User: The target is a 3'-5' exonuclease domain-containing protein: MPNLTASQMPRTVRRGDASDELVLAAQAHGMVSIDTETTGLDPRLARLCTIQIHVPDWGTEVIQVESDTAPEHVRLLVESADVTKVFHHAVFDLGFLRAQFGISSSQVRCTKIAAKLLWPGQKRRQSLAGLTEDLLGEPMPKAEQLSDWTRPDLTDAQVTYAARDAEVLPPLLGKLQEELGDRDLLQLASACWLHIPTRVELEAQDFGDVFSY

The starting design is a 72-residue minibinder: MLSPDSPVSIEDARRLGALVRSGRRSAARLERIRRILARALARTGFSGDPELRREISRALRAYLAAARRRRR

A model of the two together, with the target as the first chain:
Amino acid sequence: MPNLTASQMPRTVRRGDASDELVLAAQAHGMVSIDTETTGLDPRLARLCTIQIHVPDWGTEVIQVESDTAPEHVRLLVESADVTKVFHHAVFDLGFLRAQFGISSSQVRCTKIAAKLLWPGQKRRQSLAGLTEDLLGEPMPKAEQLSDWTRPDLTDAQVTYAARDAEVLPPLLGKLQEELGDRDLLQLASACWLHIPTRVELEAQDFGDVFSY
Amino acid sequence: MLSPDSPVSIEDARRLGALVRSGRRSAARLERIRRILARALARTGFSGDPELRREISRALRAYLAAARRRRR
Repeated sequence: MPNLTASQMPRTVRRGDASDELVLAAQAHGMVSIDTETTGLDPRLARLCTIQIHVPDWGTEVIQVESDTAPEHVRLLVESADVTKVFHHAVFDLGFLRAQFGISSSQVRCTKIAAKLLWPGQKRRQSLAGLTEDLLGEPMPKAEQLSDWTRPDLTDAQVTYAARDAEVLPPLLGKLQEELGDRDLLQLASACWLHIPTRVELEAQDFGDVFSY
Repeated sequence: MLSPDSPVSIEDARRLGALVRSGRRSAARLERIRRILARALARTGFSGDPELRREISRALRAYLAAARRRRR
């Protein structure tokens, strides 16, 4: 990958929804990466504050959520069968999108699931920061992780943090897919990824983990 | 062909769109065109020339239509 940190990829803060240009670029590329910032962990109790969407070769939008009405462009991309969505911990982010907006999903990839298959029990290597440092050679500062995402005007540091968490996902997925292939785990990972929308729906309807005893 | 970091003029956007619509380019060459157009579109988003943005978008839509035909 030539120059993942190239200064030519803009980061834009928007209110409400993704731009028409982001949707066009995403559809043309066929893949986006998505991250969110929230006020807590439980989508029934916490608020979805921001949605970050990155399109390789185009840029990143940090979208401040302003209403309970689903942002139409975000819904279009997340529900699309023609665009792959990459998350780190997809069930978390998609859980908020489902709870807040009724958005369903398809064509989902999760870097955390891949890491759990490759390195079971190794919690640092399953975190976004650990994966990115180890596989891409790039440190991931955590200074803004617990900052106030409800503020009406995000700081430059918050925008940088939110955007970067999404921007590392496509090259990270590429490395993870190579590792999964080398160990004959890619089919198993794909089956897990295929299940993610069902897992999100089970949580949304309060069935929990139906595989747990 | 222009590099993905090169400036893209209105004439460049029109030419790239025509190359895509011609149907004569390999998948690798079409992917390079996509990268050029996507990066150019990103650069116009903040203080852009509206006519340039429209022409780049038009070329990207031609790419999307071509890519969808090949996937089917």

Where do they meet?

Reply: Every structure and binding outcome here comes from computation rather than experiment. The binder's second and third helices cover a helical stretch of the target from Glu21 to His29, along with loop residues Pro10 and Asp57 and strand residue Trp58. Each design is compared with the reference, the best so far, beginning with the starting sequence.

User: Would leucine in place of binder Arg61 make a stronger or a weaker candidate?

Reply: Much weaker, the predictions suggest. Arg61, on helix 3, rests against target Leu24. Leucine might seem a natural partner for that hydrophobic residue, but the design has no reliable bound position, and the contacts don't explain why.

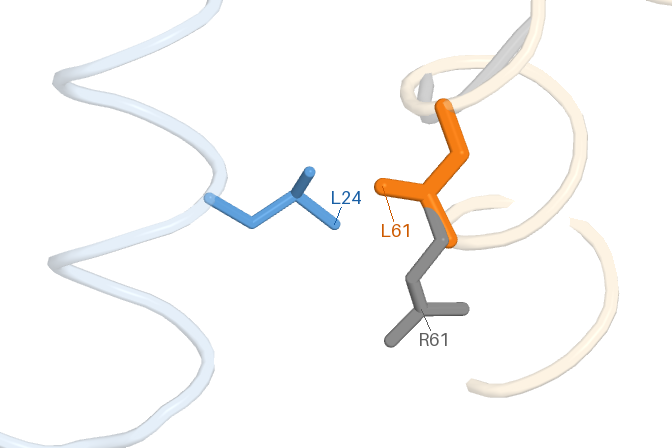
Leucine (orange) in place of binder Arg61 (gray), overlaid on the earlier pose, with target Leu24 (blue). The close-ups each come from a single predicted structure, whose polar contacts are dashed; the discussion ignores those that don't recur across predictions.

User: Is complex formation favoured or disfavoured by methionine in place of Arg34?

Reply: Strongly disfavoured, as modelled. Arg34, on helix 2, lies against target Ala28 and His29, hydrogen-bonds to His29 and forms a salt bridge with Asp57. Methionine lacks the charged, hydrogen-donating tip, which may be why no convincing complex emerges.

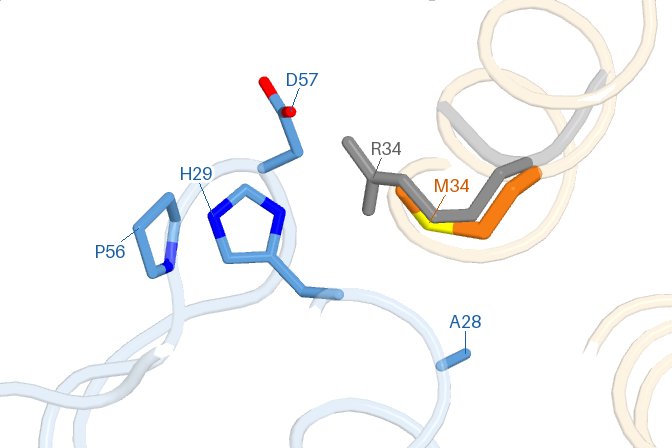
Methionine in place of Arg34, overlaid on the earlier pose, with target Ala28, His29 and Asp57.

User: How would you classify glutamate in place of Arg71?

Reply: As sharply reducing predicted affinity. Arg71, late in helix 3, only grazes target Asp82, yet the substitution leaves the binder's placement uncertain. Repulsion between the two acidic side chains is a plausible cause.

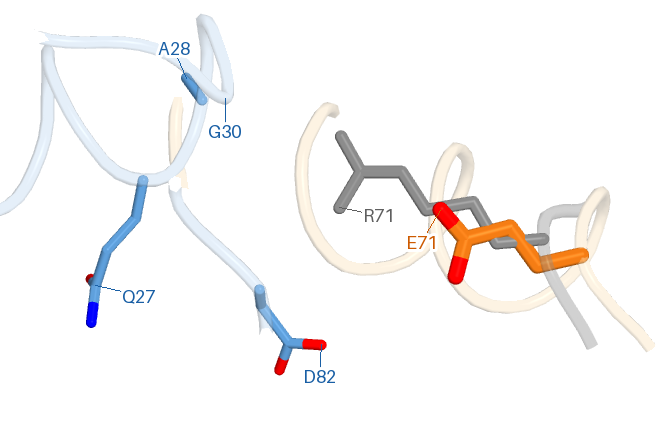
Glutamate in place of Arg71, overlaid on the earlier pose, with target Gln27, Ala28 and Asp82.

User: Is tryptophan in place of Arg53 deleterious?

Reply: Yes, it is predicted to be severely so. Arg53, on helix 3, leans on target Glu21. A bulky, neutral ring probably suits that acidic neighbour less than a flexible, positive chain does, and no dependable pose results.

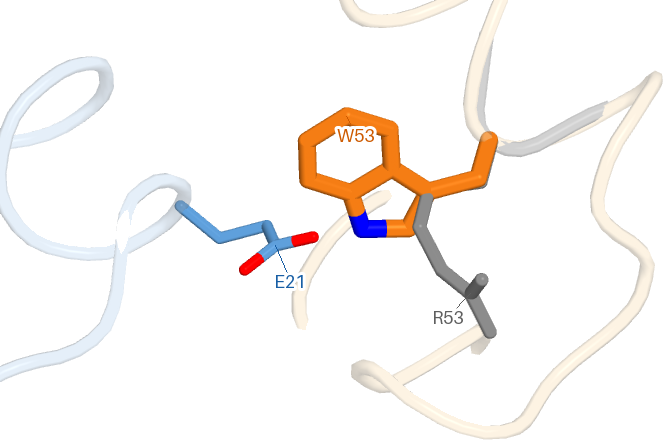
Tryptophan in place of Arg53, overlaid on the earlier pose, with target Glu21.

User: Would methionine in place of Gly45 be preferred over the reference?

Reply: Yes, it is expected to bind far better. Gly45 has no lasting contact with the target, whereas methionine reaches its Glu21. The added packing may help, as may replacing a flexible glycine within helix 2. This design becomes the reference.

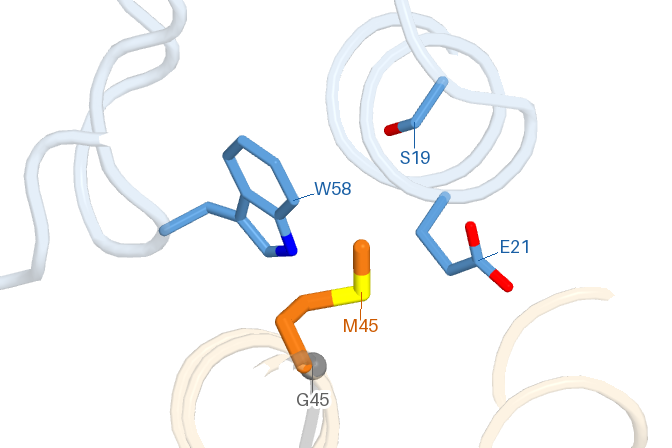
Methionine in place of Gly45, with target Ser19, Glu21 and Trp58.

User: What is the net effect of isoleucine in place of Leu41?

Reply: A large loss in computed binding. Leu41, on helix 2, fits against target Glu21 and Trp58, while the isoleucine design cannot be placed with confidence. The two are equal in size, so branching nearer the backbone may spoil the fit.

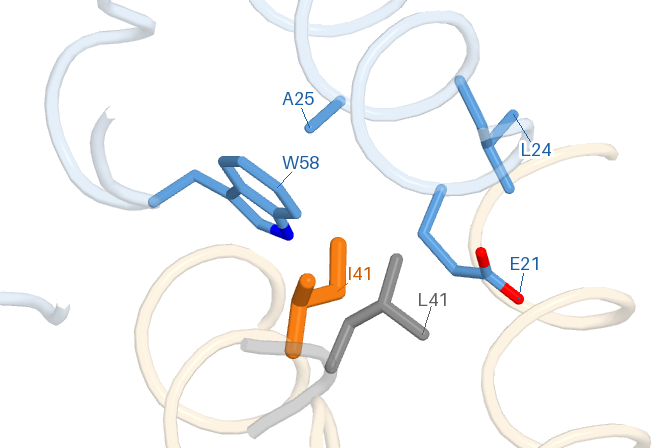
Isoleucine in place of Leu41, overlaid on the earlier pose, with target Glu21 and Trp58.

User: Does valine in place of Arg68 make a stronger or a weaker candidate?

Reply: A far weaker one, by prediction. Arg68 only brushes target Gln27, too little to explain why the valine design lacks a clear binding mode. Valine's low helix propensity could unsettle helix 3.

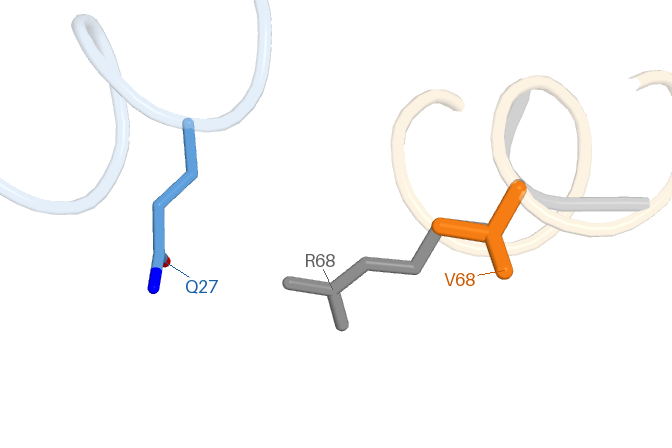
Valine in place of Arg68, overlaid on the earlier pose, with target Gln27.

User: Does leucine in place of Ala38 favour or disfavour the complex?

Reply: It is predicted to favour it. On helix 2, alanine scarcely reaches target Asp57 and Trp58, while leucine nestles against both, plus Ala25 and His29. Binder Glu31 also ceases to sit near the like-charged Asp57. Binder Arg34 gives up its salt bridge, and its hydrogen bond shifts to the backbone of His29. Fuller packing seems to outweigh the lost bridge, and Leu38 joins Met45 in the reference.

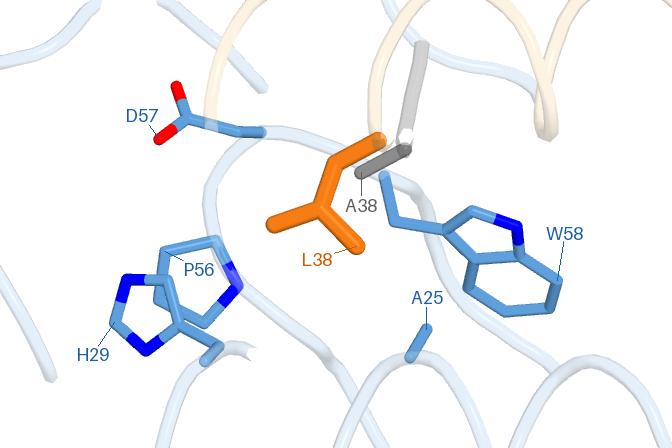
Leucine in place of Ala38, with target Ala25, His29, Asp57 and Trp58.

User: Is alanine in place of Tyr63 affinity-enhancing, affinity-reducing or neutral?

Reply: Strongly affinity-reducing, as computed. Tyr63, on helix 3, covers target Ala28, and alanine keeps no stable contact. Binder Arg34 also loses target His29, and binder Arg35 stops packing against Asp57. New contacts from binder Met45 to Pro10 and binder Leu60 to Ala28 do not compensate, suggesting that the ring helps seat both helices.

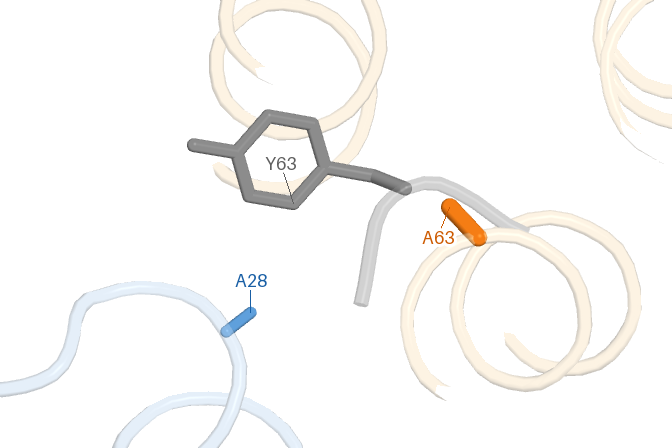
Alanine in place of Tyr63, with target Ala28.

User: Is isoleucine in place of Leu64 deleterious?

Reply: No, it is predicted to be advantageous. This helix 3 position keeps its contact with target Gln27 and adds Ala28, so isoleucine's shape apparently fits better here, unlike at position 41. Ile64 is carried into the reference.

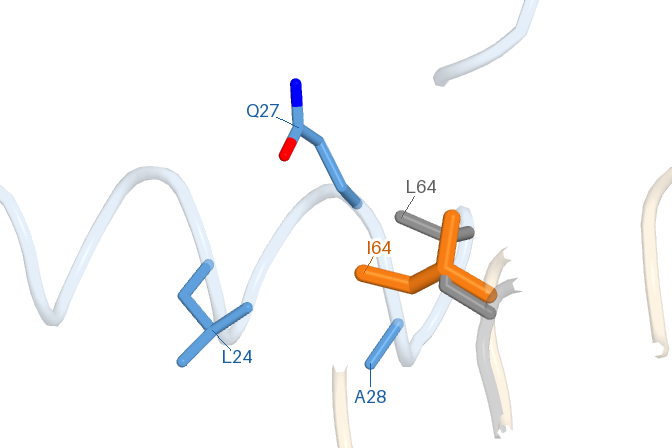
Isoleucine in place of Leu64, with target Leu24, Gln27 and Ala28.

User: Would aspartate in place of Arg34 be preferred?

Reply: No, the reference is expected to bind far better. Arg34 still lies along target Ala28 and His29 and hydrogen-bonds to the latter's backbone, while aspartate yields no trustworthy pose. Since neutral methionine also fares badly, arginine's reach and hydrogen-donating tip probably matter, beyond any repulsion from target Asp57.

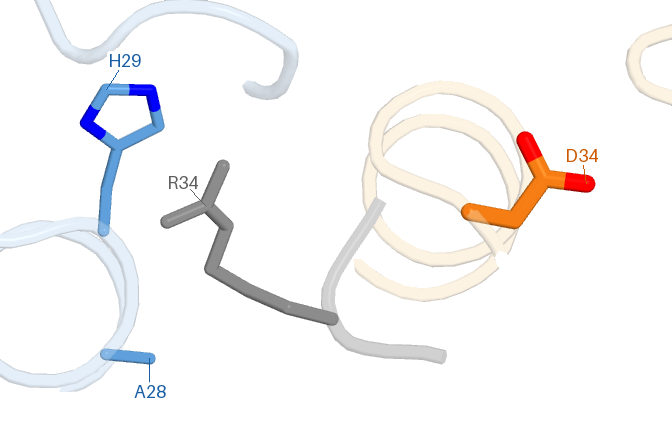
Aspartate in place of Arg34, overlaid on the earlier pose, with target Ala28 and His29.

User: What is the net effect of glutamine in place of Arg72?

Reply: Essentially none on modelled binding. Neither side chain engages the target steadily from the binder's tail, and the reference keeps Arg72.

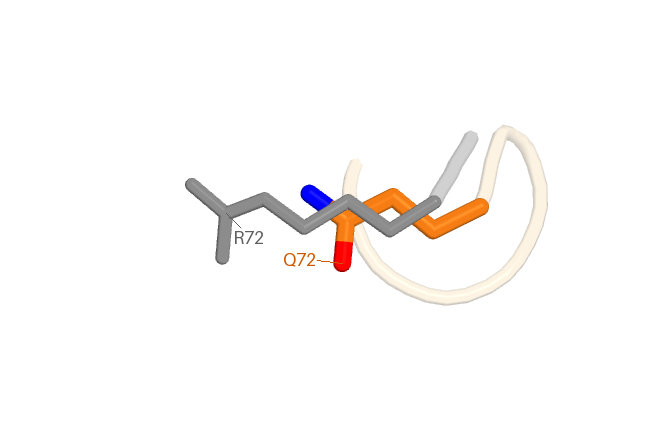
Glutamine in place of Arg72, with no target residue near enough to draw.

User: Would tyrosine in place of Arg39 bind more strongly or more weakly?

Reply: Neither; the predictions are about equal. Tyrosine still meets target Asp57 from helix 2, but without arginine's salt bridge, and binder Arg34 loses its hydrogen bond to the His29 backbone. Neither interaction appears indispensable in this design. Arg39 stays.

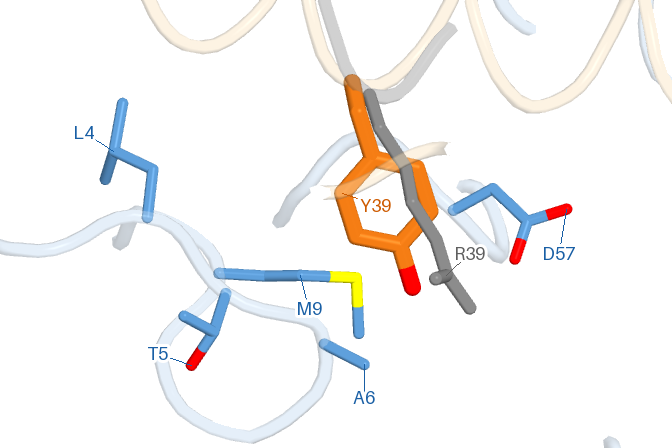
Tyrosine in place of Arg39, with target Leu4, Met9 and Asp57.

User: Is complex formation favoured by phenylalanine in place of Ile64?

Reply: It is computed to be largely unaffected. The ring keeps target Gln27 and trades Ala28 for Asp82, while binder Leu60 picks up Ala28 and binder Arg68 meets Asp82. These shifts seem to balance, and Ile64 remains.

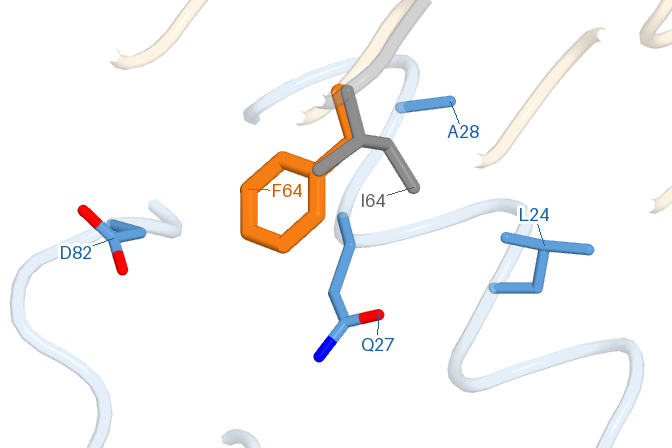
Phenylalanine in place of Ile64, with target Gln27, Ala28 and Asp82.

User: How would you classify threonine in place of binder Ser57?

Reply: As neutral for predicted affinity. On helix 3, serine skims target Leu24 and threonine makes fuller contact, presumably through its extra methyl group, but with no clear benefit. The reference is unchanged.

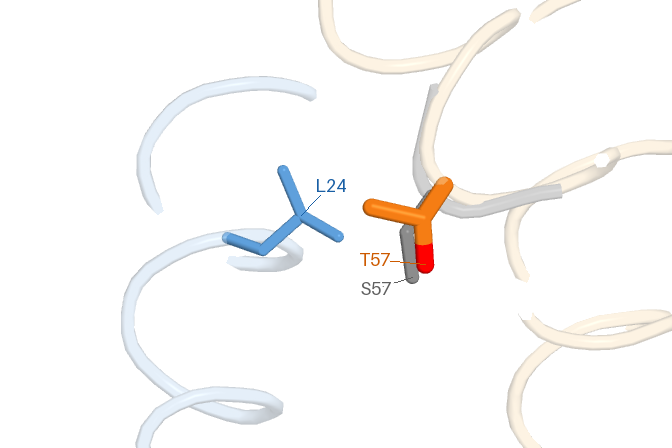
Threonine in place of Ser57, with target Leu24.

User: Which design is best overall?

Reply: The one with Leu38, Met45 and Ile64, which has a confidently modelled interface and is predicted to bind far better than the start: MLSPDSPVSIEDARRLGALVRSGRRSAARLERIRRILLRALARTMFSGDPELRREISRALRAYIAAARRRRR

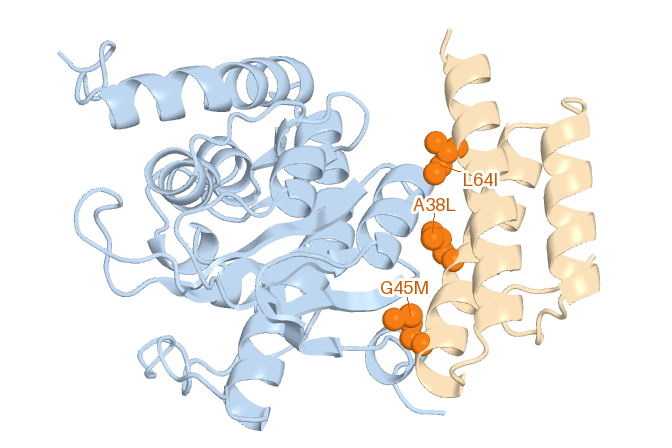
The final complex, with the target pale blue, the binder pale orange and side chains that differ from the start as orange spheres.

User: What does this target want from a binder?

Reply: The predictions favour well-fitted hydrophobic side chains flanked by arginines. On helix 2, that means leucine at 38 against target Ala25, His29 and Asp57, leucine at 41 against Trp58, and methionine at 45 against Glu21. On helix 3, it means tyrosine at 63 over target Ala28, and isoleucine or phenylalanine at 64 beside Gln27. Binder Arg35, Ala42, Phe46 and Leu60 also line the interface, though no substitution tests them.

Arginine is favoured at 34 by target His29, at 53 by Glu21, and at 71, which forms a salt bridge with Asp82 in the final design. Arginines 61 and 68 also seem worth keeping, for less clear reasons, whereas binder positions 39, 57 and 72 tolerate the substitutions tried. The predictions argue against hydrophobic or acidic replacements for the sensitive arginines, against shrinking Tyr63, and against treating leucine and isoleucine as interchangeable.